Designing an antibody Fv against MraZ

The target is the transcriptional regulator MraZ: MFLGTYTPKLDDKGRLTLPAKFRDELTGGLVVTKGQDHSLAVYPKEEFAARARKAAAVSRTSPEARAFIRNLAASADEQRPDAQGRITLSVGHRSYAGLTRECVVIGSVDFLEIWDAQAWATYQEETEAAFAAAEDDVLDGFL

The starting Fv, numbered sequentially along each chain: VH: QITLKESGPTLVKPTQTLTLTCTFSGFSFIDEDVNISWIRQPPGKALEWLASIDSYDHKRYNPSLKSRLTVTKDTSKNQVVLTMTNMDPVDTATYYCARLTEEGLSYWGQGTLVTVSS VL: DIQMTQSPSSLSTSVGDRVTITCRASQDIRDNLAWYQQKPGKAPKLLIYDADDLYSGVASRFSGSGSGTDFTFTISSLQPEDVATYFCQQYRDYSLTFGQGTKLEIK

The predicted pose of the binder on its target:
Amino acid sequence: MFLGTYTPKLDDKGRLTLPAKFRDELTGGLVVTKGQDHSLAVYPKEEFAARARKAAAVSRTSPEARAFIRNLAASADEQRPDAQGRITLSVGHRSYAGLTRECVVIGSVDFLEIWDAQAWATYQEETEAAFAAAEDDVLDGFL
Amino acid sequence: QITLKESGPTLVKPTQTLTLTCTFSGFSFIDEDVNISWIRQPPGKALEWLASIDSYDHKRYNPSLKSRLTVTKDTSKNQVVLTMTNMDPVDTATYYCARLTEEGLSYWGQGTLVTVSS
Amino acid sequence: DIQMTQSPSSLSTSVGDRVTITCRASQDIRDNLAWYQQKPGKAPKLLIYDADDLYSGVASRFSGSGSGTDFTFTISSLQPEDVATYFCQQYRDYSLTFGQGTKLEIK
């Protein structure tokens, strides 16, 4: 389970240290791919495989789902972190997410998201009121 | 100032269990993300990594030795304990604890020689 | 496990000479390689990490290069205090492995 907010820095070689707290979940392999809202998503390898199988089943009859899956899979980069817990972000991924040296990594329960720090701050500012006022049906399964 | 120090017996008999303690200062499991590793070096031979433990209790073991190794920590005392069962004369070595950082094994203890003989 | 093979096993050369030591990994380790110096009776000391990055406080005569499987460690001008054994070490995997060492002496 991935929870919390972390503020790693991106180094000159495009490396990012993933939160040490989650090292066990990620040491066996992970996938970096494009996330929503111009973020990156980091999945444990098994979680990505499960999501990909579900998506492949749906995409047979939906052109929109098929296009989404193709973009997701085409951008997927399978990696294994080094012993210090670092991964290397491709130029394409860094460009997609607009990453600068200041990054934010957040837990999204089953996976991690990587954001540019400023982009994350902007996203939070724009969405915080909606979260605080969320309707009961949005919260039912969680609360 | 960062320091690490190994302590424990310097002589054990074959089949006995070795217990070594690494005590460190200048950093803590509470305040930081810490990874402490155990490495040994038989006289005149290569270094061999044994085990590691971090602030989140993630434990790693050398696959060839994992059935004999246990690593634990005492967060309040800034201590890490290595236990190695069924000692044999081939396990005679200097045993080190070291801190793994993003730059590698950056801080080492002075080491303790453990001799395994009858 | 990833095996690390160092060459040569020993080397004798003169003060001021250029020293070159090589290390080969049994599989691609990218740049996840460190070099250590160990003097008799002492713990290893980190010199180079990430194949070519100099650790803080280490003299600039020490350098590293390489990626993938083949790596080189260089002392540009040997000093008397550089007499030691030198080890490479991979950290591509959590199961850290070391080269067998190169003993460096001054003739």

All structures here are computed models, and all binding outcomes are predictions drawn from them, not measurements.

Q: Consider VH p.Leu105Glu. Does it raise, lower or preserve binding to the target?

A: It raises predicted binding, and this candidate becomes the incumbent, the design to beat. Neither side chain at this CDR-H3 position touches MraZ consistently. Elsewhere, VL Arg92 gains a hydrogen bond to the backbone of target Pro81, while VH Glu102 loses one to target Thr17. These shifts do not clearly explain the gain.

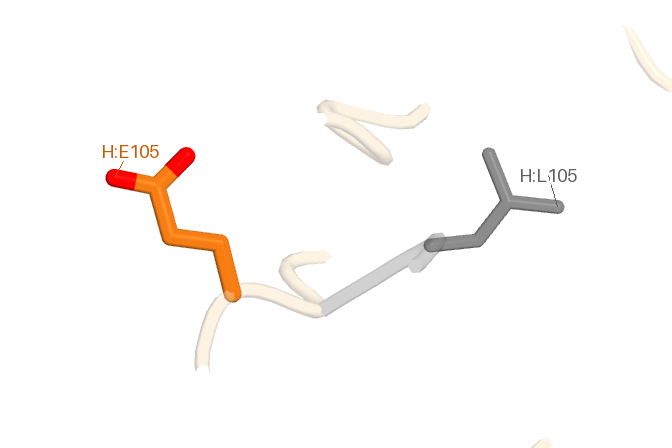
VH p.Leu105Glu, with the old binder overlaid on the new pose, the old side chain gray and the new orange; target residues, blue in close-ups, are too distant to appear. These views use one predicted model apiece and draw its polar contacts as dashes; the description keeps to bonds found in a majority of the models.

Q: Thinking about VH p.Asn35Glu/p.Glu102Ile for the binder. Worth it?

A: Probably, yes. A gain is predicted, and both swaps are kept. In CDR-H3, Glu102 had a salt bridge with target Arg23, whereas Ile102 rests against target Gln84 and Arg86, whose carbon stems may suit a nonpolar neighbour. In CDR-H1, Glu35 grazes target Arg23, where Asn35 had no lasting contact. Neither swap can claim the credit alone.

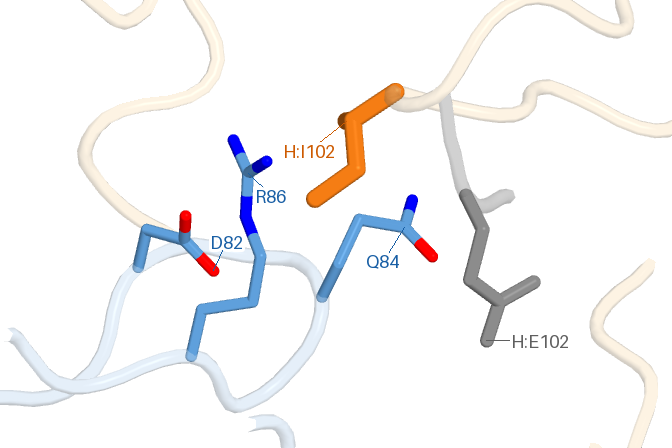
VH p.Glu102Ile near target Asp82, Gln84 and Arg86, with the old binder overlaid on the new pose.

Q: For binding, is VH p.Ile30Glu/p.Ser106Asn with VL p.Asn32Ser an upgrade or a downgrade?

A: A predicted upgrade, so all three swaps join the incumbent. VH positions 30 (CDR-H1) and 106 (CDR-H3) have no regular target partner before or after. In CDR-L1, the smaller Ser32 only brushes target Asp82, which Asn32 lay against. VH His58 gains packing with target Arg23, so the benefit may be indirect.

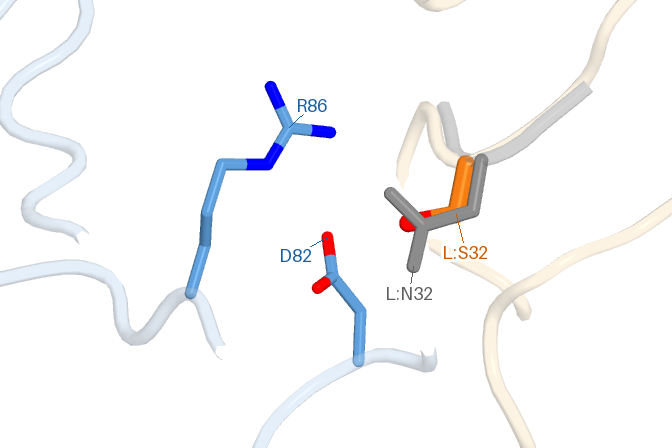
VL p.Asn32Ser beside target Asp82 and Arg86.

Q: Does VH p.Ile102Ser with VL p.Asp52Tyr/p.Tyr94His compromise binding?

A: Yes, modelled binding weakens, and the incumbent stays. VH Ser102 loses isoleucine's packing and backbone hydrogen bond with target Gln84, and the backbone bond between VH Leu100 and Gln84 goes too. In CDR-L3, His94 only skims target Thr27 and Ala83, where Tyr94 sat snugly. In CDR-L2, Tyr52 replaces a salt bridge to target Lys13 with a hydrogen bond and packing. Looser packing and the lost charge pair may both contribute.

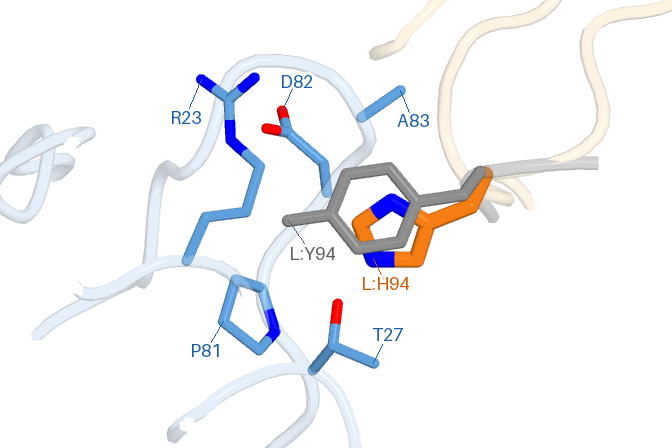
VL p.Tyr94His among target Arg23, Thr27, Pro81, Asp82 and Ala83.

Q: Assuming VH p.Glu35Asn/p.Glu105Leu were built, would it beat the incumbent?

A: Probably not; it is predicted to fall far short. Both swaps restore starting residues. VH position 35 loses its light touch on target Arg23 and Ala83, while 105 remains out of contact. CDR-H3 rearranges its contacts around target Gln84, and VH Asp33 and His58 lose packing with target Ala20 and Arg23, respectively. The glutamates may help position the loops, and they are retained.

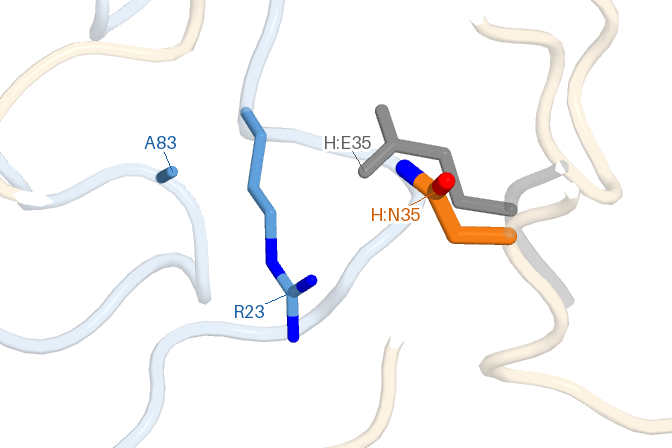
VH p.Glu35Asn near target Arg23 and Ala83.

Q: Is complex formation favoured or disfavoured by VH p.Tyr56Glu?

A: Strongly disfavoured in the prediction, so the swap is dropped. In CDR-H2, Tyr56 lies against target Ala20 and Lys21, but Glu56 keeps only Ala20. VH Asp33 and His58 also lose packing, despite new polar contacts with target Arg23 and Asp24. This lone swap suggests that a broad ring serves better here than a negative charge, even beside a lysine.

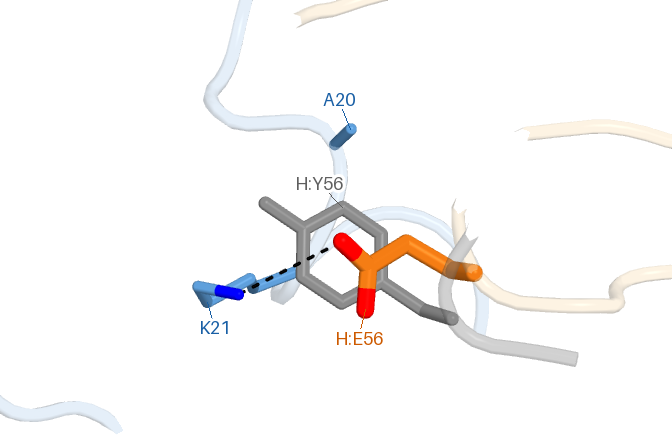
VH p.Tyr56Glu beside target Ala20 and Lys21.

Q: Consider VH p.Asp54Asn/p.Thr101Val/p.Ile102Gly. Does it raise, lower or preserve binding?

A: It lowers predicted binding sharply. The incumbent stays, with Asp54 (CDR-H2) grazing target Ala20 and Arg23, Thr101 (CDR-H3) brushing target Gln84, and VH Ile102 holding that glutamine. Glycine removes a packing side chain and may loosen the loop, but the candidate cannot be placed reliably, so its contacts are unknown.

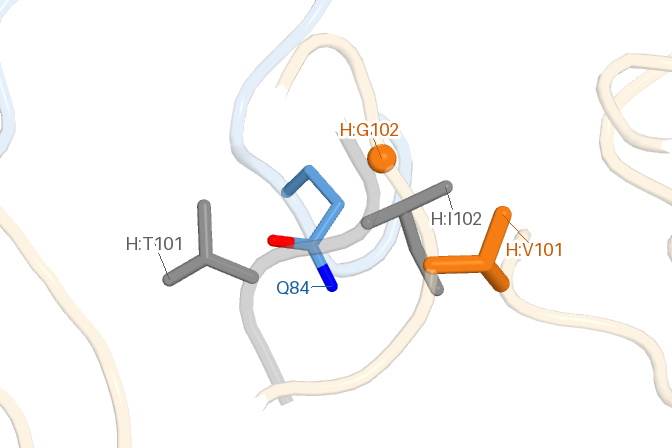
VH p.Thr101Val/p.Ile102Gly with target Gln84.

Q: How about VH p.Leu100Thr/p.Glu103Trp with VL p.Asp53Arg? Worth it?

A: Probably not; binding is predicted to fall steeply, and nothing is kept. In the incumbent's CDR-H3, Leu100 makes a backbone hydrogen bond with target Gln84, and Glu103 pairs with target Arg86, though close to the like-charged target Asp11. Tryptophan cannot form that salt bridge, and Arg53 in CDR-L2 might repel target Lys13. Without a dependable pose, this remains conjecture.

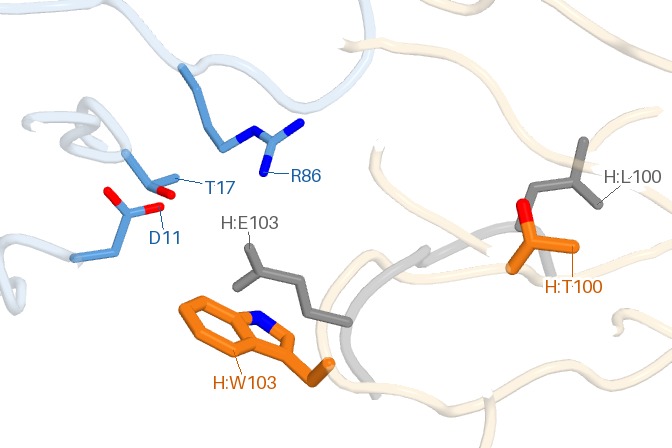
VH p.Leu100Thr/p.Glu103Trp overlaid on the incumbent's pose, with target Asp11, Thr17 and Arg86.

Q: Is VH p.Asp54Asn/p.His58Ser/p.Arg60Tyr an upgrade or a downgrade for binding?

A: A predicted downgrade, so CDR-H2 stays as it is. VH His58 lies against target Lys21, Arg23 and Asp24, while VH Arg60 forms a salt bridge with Asp24 and hydrogen-bonds to target Thr27. Their replacements each just hydrogen-bond to Asp24, and VH Asn54 loses aspartate's faint contacts. Neutral hydrogen bonds seem a poor trade for packing and charge pairing.

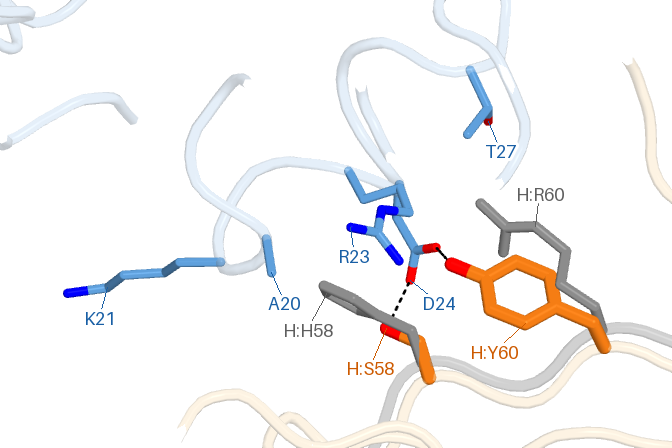
VH p.His58Ser/p.Arg60Tyr facing target Ala20, Lys21, Arg23, Asp24 and Thr27.

Q: Tell me, does VH p.Tyr56Asp/p.His58Lys with VL p.Arg30Leu compromise binding?

A: Yes, severely in the model, and the incumbent holds. VH Asp56 and Lys58 form salt bridges with target Lys21 and Asp24, respectively, but the old rings' packing against target Ala20, Lys21 and Arg23 disappears. So do CDR-H3's backbone bonds with target Gln84. In CDR-L1, Leu30 loses arginine's glancing contact with target Gln79 and Thr88. New salt bridges apparently cannot cover these losses.

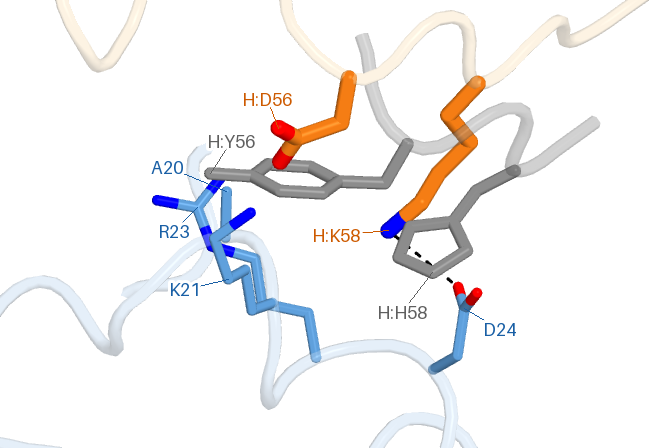
VH p.Tyr56Asp/p.His58Lys facing target Ala20, Lys21, Arg23 and Asp24.

Q: If VH p.Asp54Phe with VL p.Asp50Gln/p.Arg92Lys were built, would it outbind the incumbent?

A: Probably not; it is expected to trail far behind and is set aside. In CDR-L2, Gln50 lacks the charge with which Asp50 engages target Arg15 and Arg86. In CDR-L3, lysine may not reproduce Arg92's hydrogen bonds to the backbone of target Arg80 and Pro81. VH Phe54 adds bulk at a lightly touching position. No trustworthy pose emerges, so the blame cannot be divided.

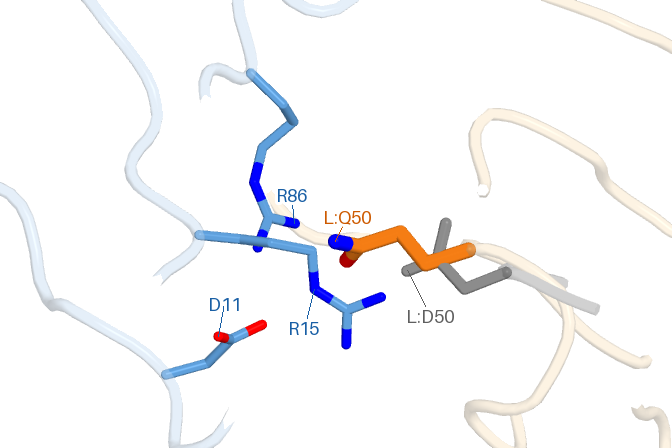
VL p.Asp50Gln with target Asp11, Arg15 and Arg86.

Q: Does VL p.Asp53Trp favour or disfavour complex formation?

A: It is predicted to disfavour it and is not adopted. In CDR-L2, Trp53 leans on target Lys13, which Asp53 only grazed, so more contact need not help. The negative charge may be useful near this basic patch even without a salt bridge.

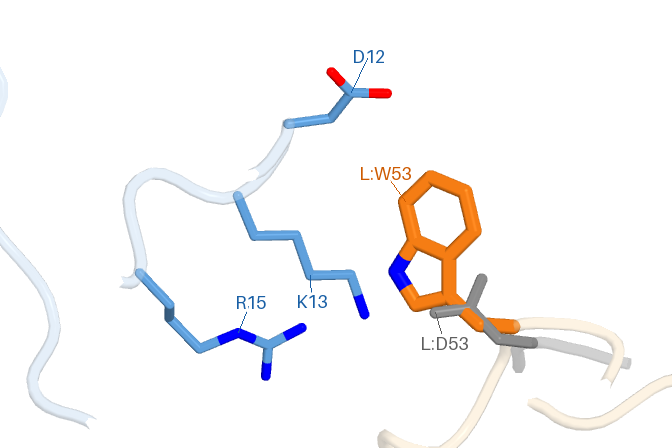
VL p.Asp53Trp beside target Asp12, Lys13 and Arg15.

Q: Consider VH p.His58Asn/p.Arg60Gly with VL p.Tyr94Phe. Is binding raised, lowered or preserved?

A: Greatly lowered, by prediction, leaving the incumbent in place. VH Asn58 trades histidine's packing for a hydrogen bond to the backbone of target Ala20. VH Gly60 gives up target Asp24 and Thr27, and VL Phe94 shifts from target Thr27 and Ala83 to Arg23. A weakened hold on this target helix is a plausible cause.

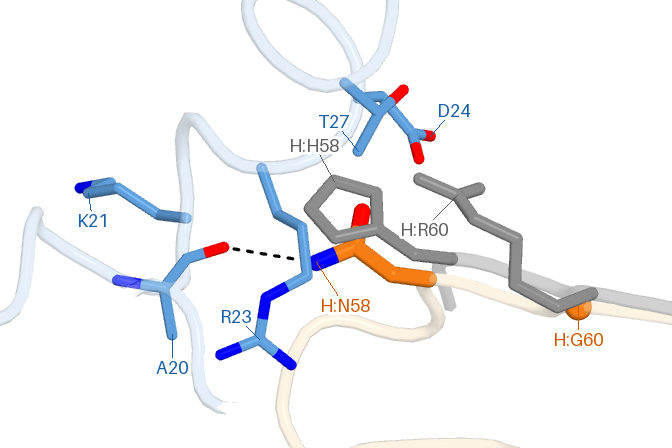
VH p.His58Asn/p.Arg60Gly near target Ala20, Lys21, Arg23, Asp24 and Thr27.

Q: Thinking about VL p.Asp52Gln. Worth it?

A: Not for binding; little change is expected, and the incumbent stays. This CDR-L2 position's salt bridge with target Lys13 fades to a light touch. It appears dispensable, perhaps because VL Asp31 also pairs with that lysine.

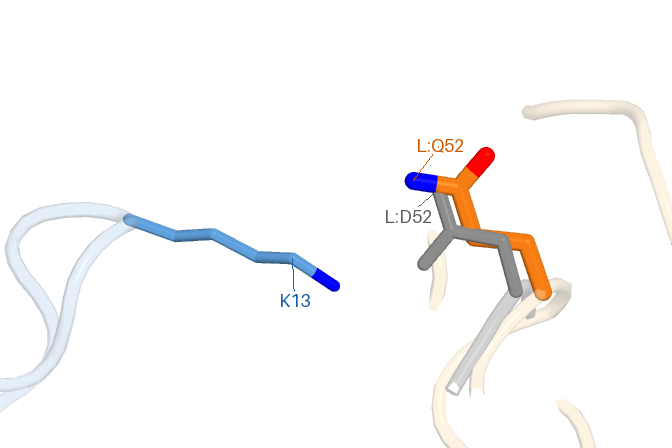
VL p.Asp52Gln beside target Lys13.

The best design overall is the third candidate, carrying VH p.Ile30Glu/p.Asn35Glu/p.Glu102Ile/p.Leu105Glu/p.Ser106Asn and VL p.Asn32Ser. It is predicted to bind far better than the start, with a confidently modelled interface.

Its sequence: VH: QITLKESGPTLVKPTQTLTLTCTFSGFSFEDEDVEISWIRQPPGKALEWLASIDSYDHKRYNPSLKSRLTVTKDTSKNQVVLTMTNMDPVDTATYYCARLTIEGENYWGQGTLVTVSS VL: DIQMTQSPSSLSTSVGDRVTITCRASQDIRDSLAWYQQKPGKAPKLLIYDADDLYSGVASRFSGSGSGTDFTFTISSLQPEDVATYFCQQYRDYSLTFGQGTKLEIK

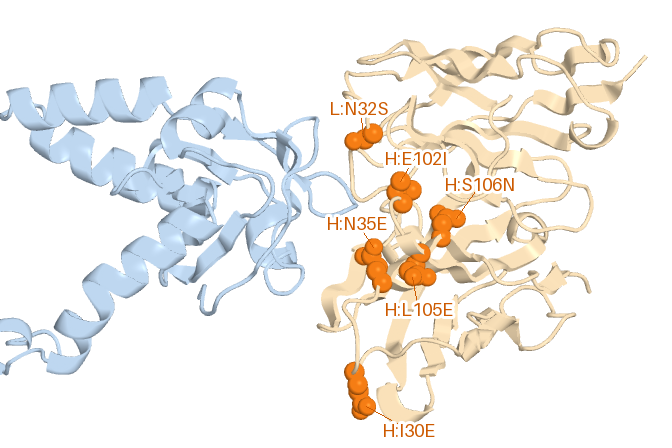
The final complex, with MraZ pale blue, the Fv pale orange and side chains that differ from the start as orange spheres.

Along target Ala20 to Thr27, the predictions favour rings at VH Tyr56 and His58 and VL Tyr94, with VH Arg60 opposite target Asp24. Of these, only Tyr56 is tested alone. At the target's Arg80 to Gln84 loop, they favour backbone hydrogen bonding involving VH Leu100 and Ile102 and VL Tyr91 and Arg92, plus nonpolar surface against Gln84. The target's basic Lys13, Arg15 and Arg86 are met by acids at VL Asp31, Asp50 and Asp53 and VH Glu103, while VL position 52 tolerates glutamine. VH Glu105 is favoured despite lacking direct contact, possibly along with VH Glu35.

The predictions argue against trading CDR-H2's rings for charged or small polar residues, shrinking VH Ile102 or Arg60, and putting tryptophan at VL position 53, although much of this evidence comes from combined swaps.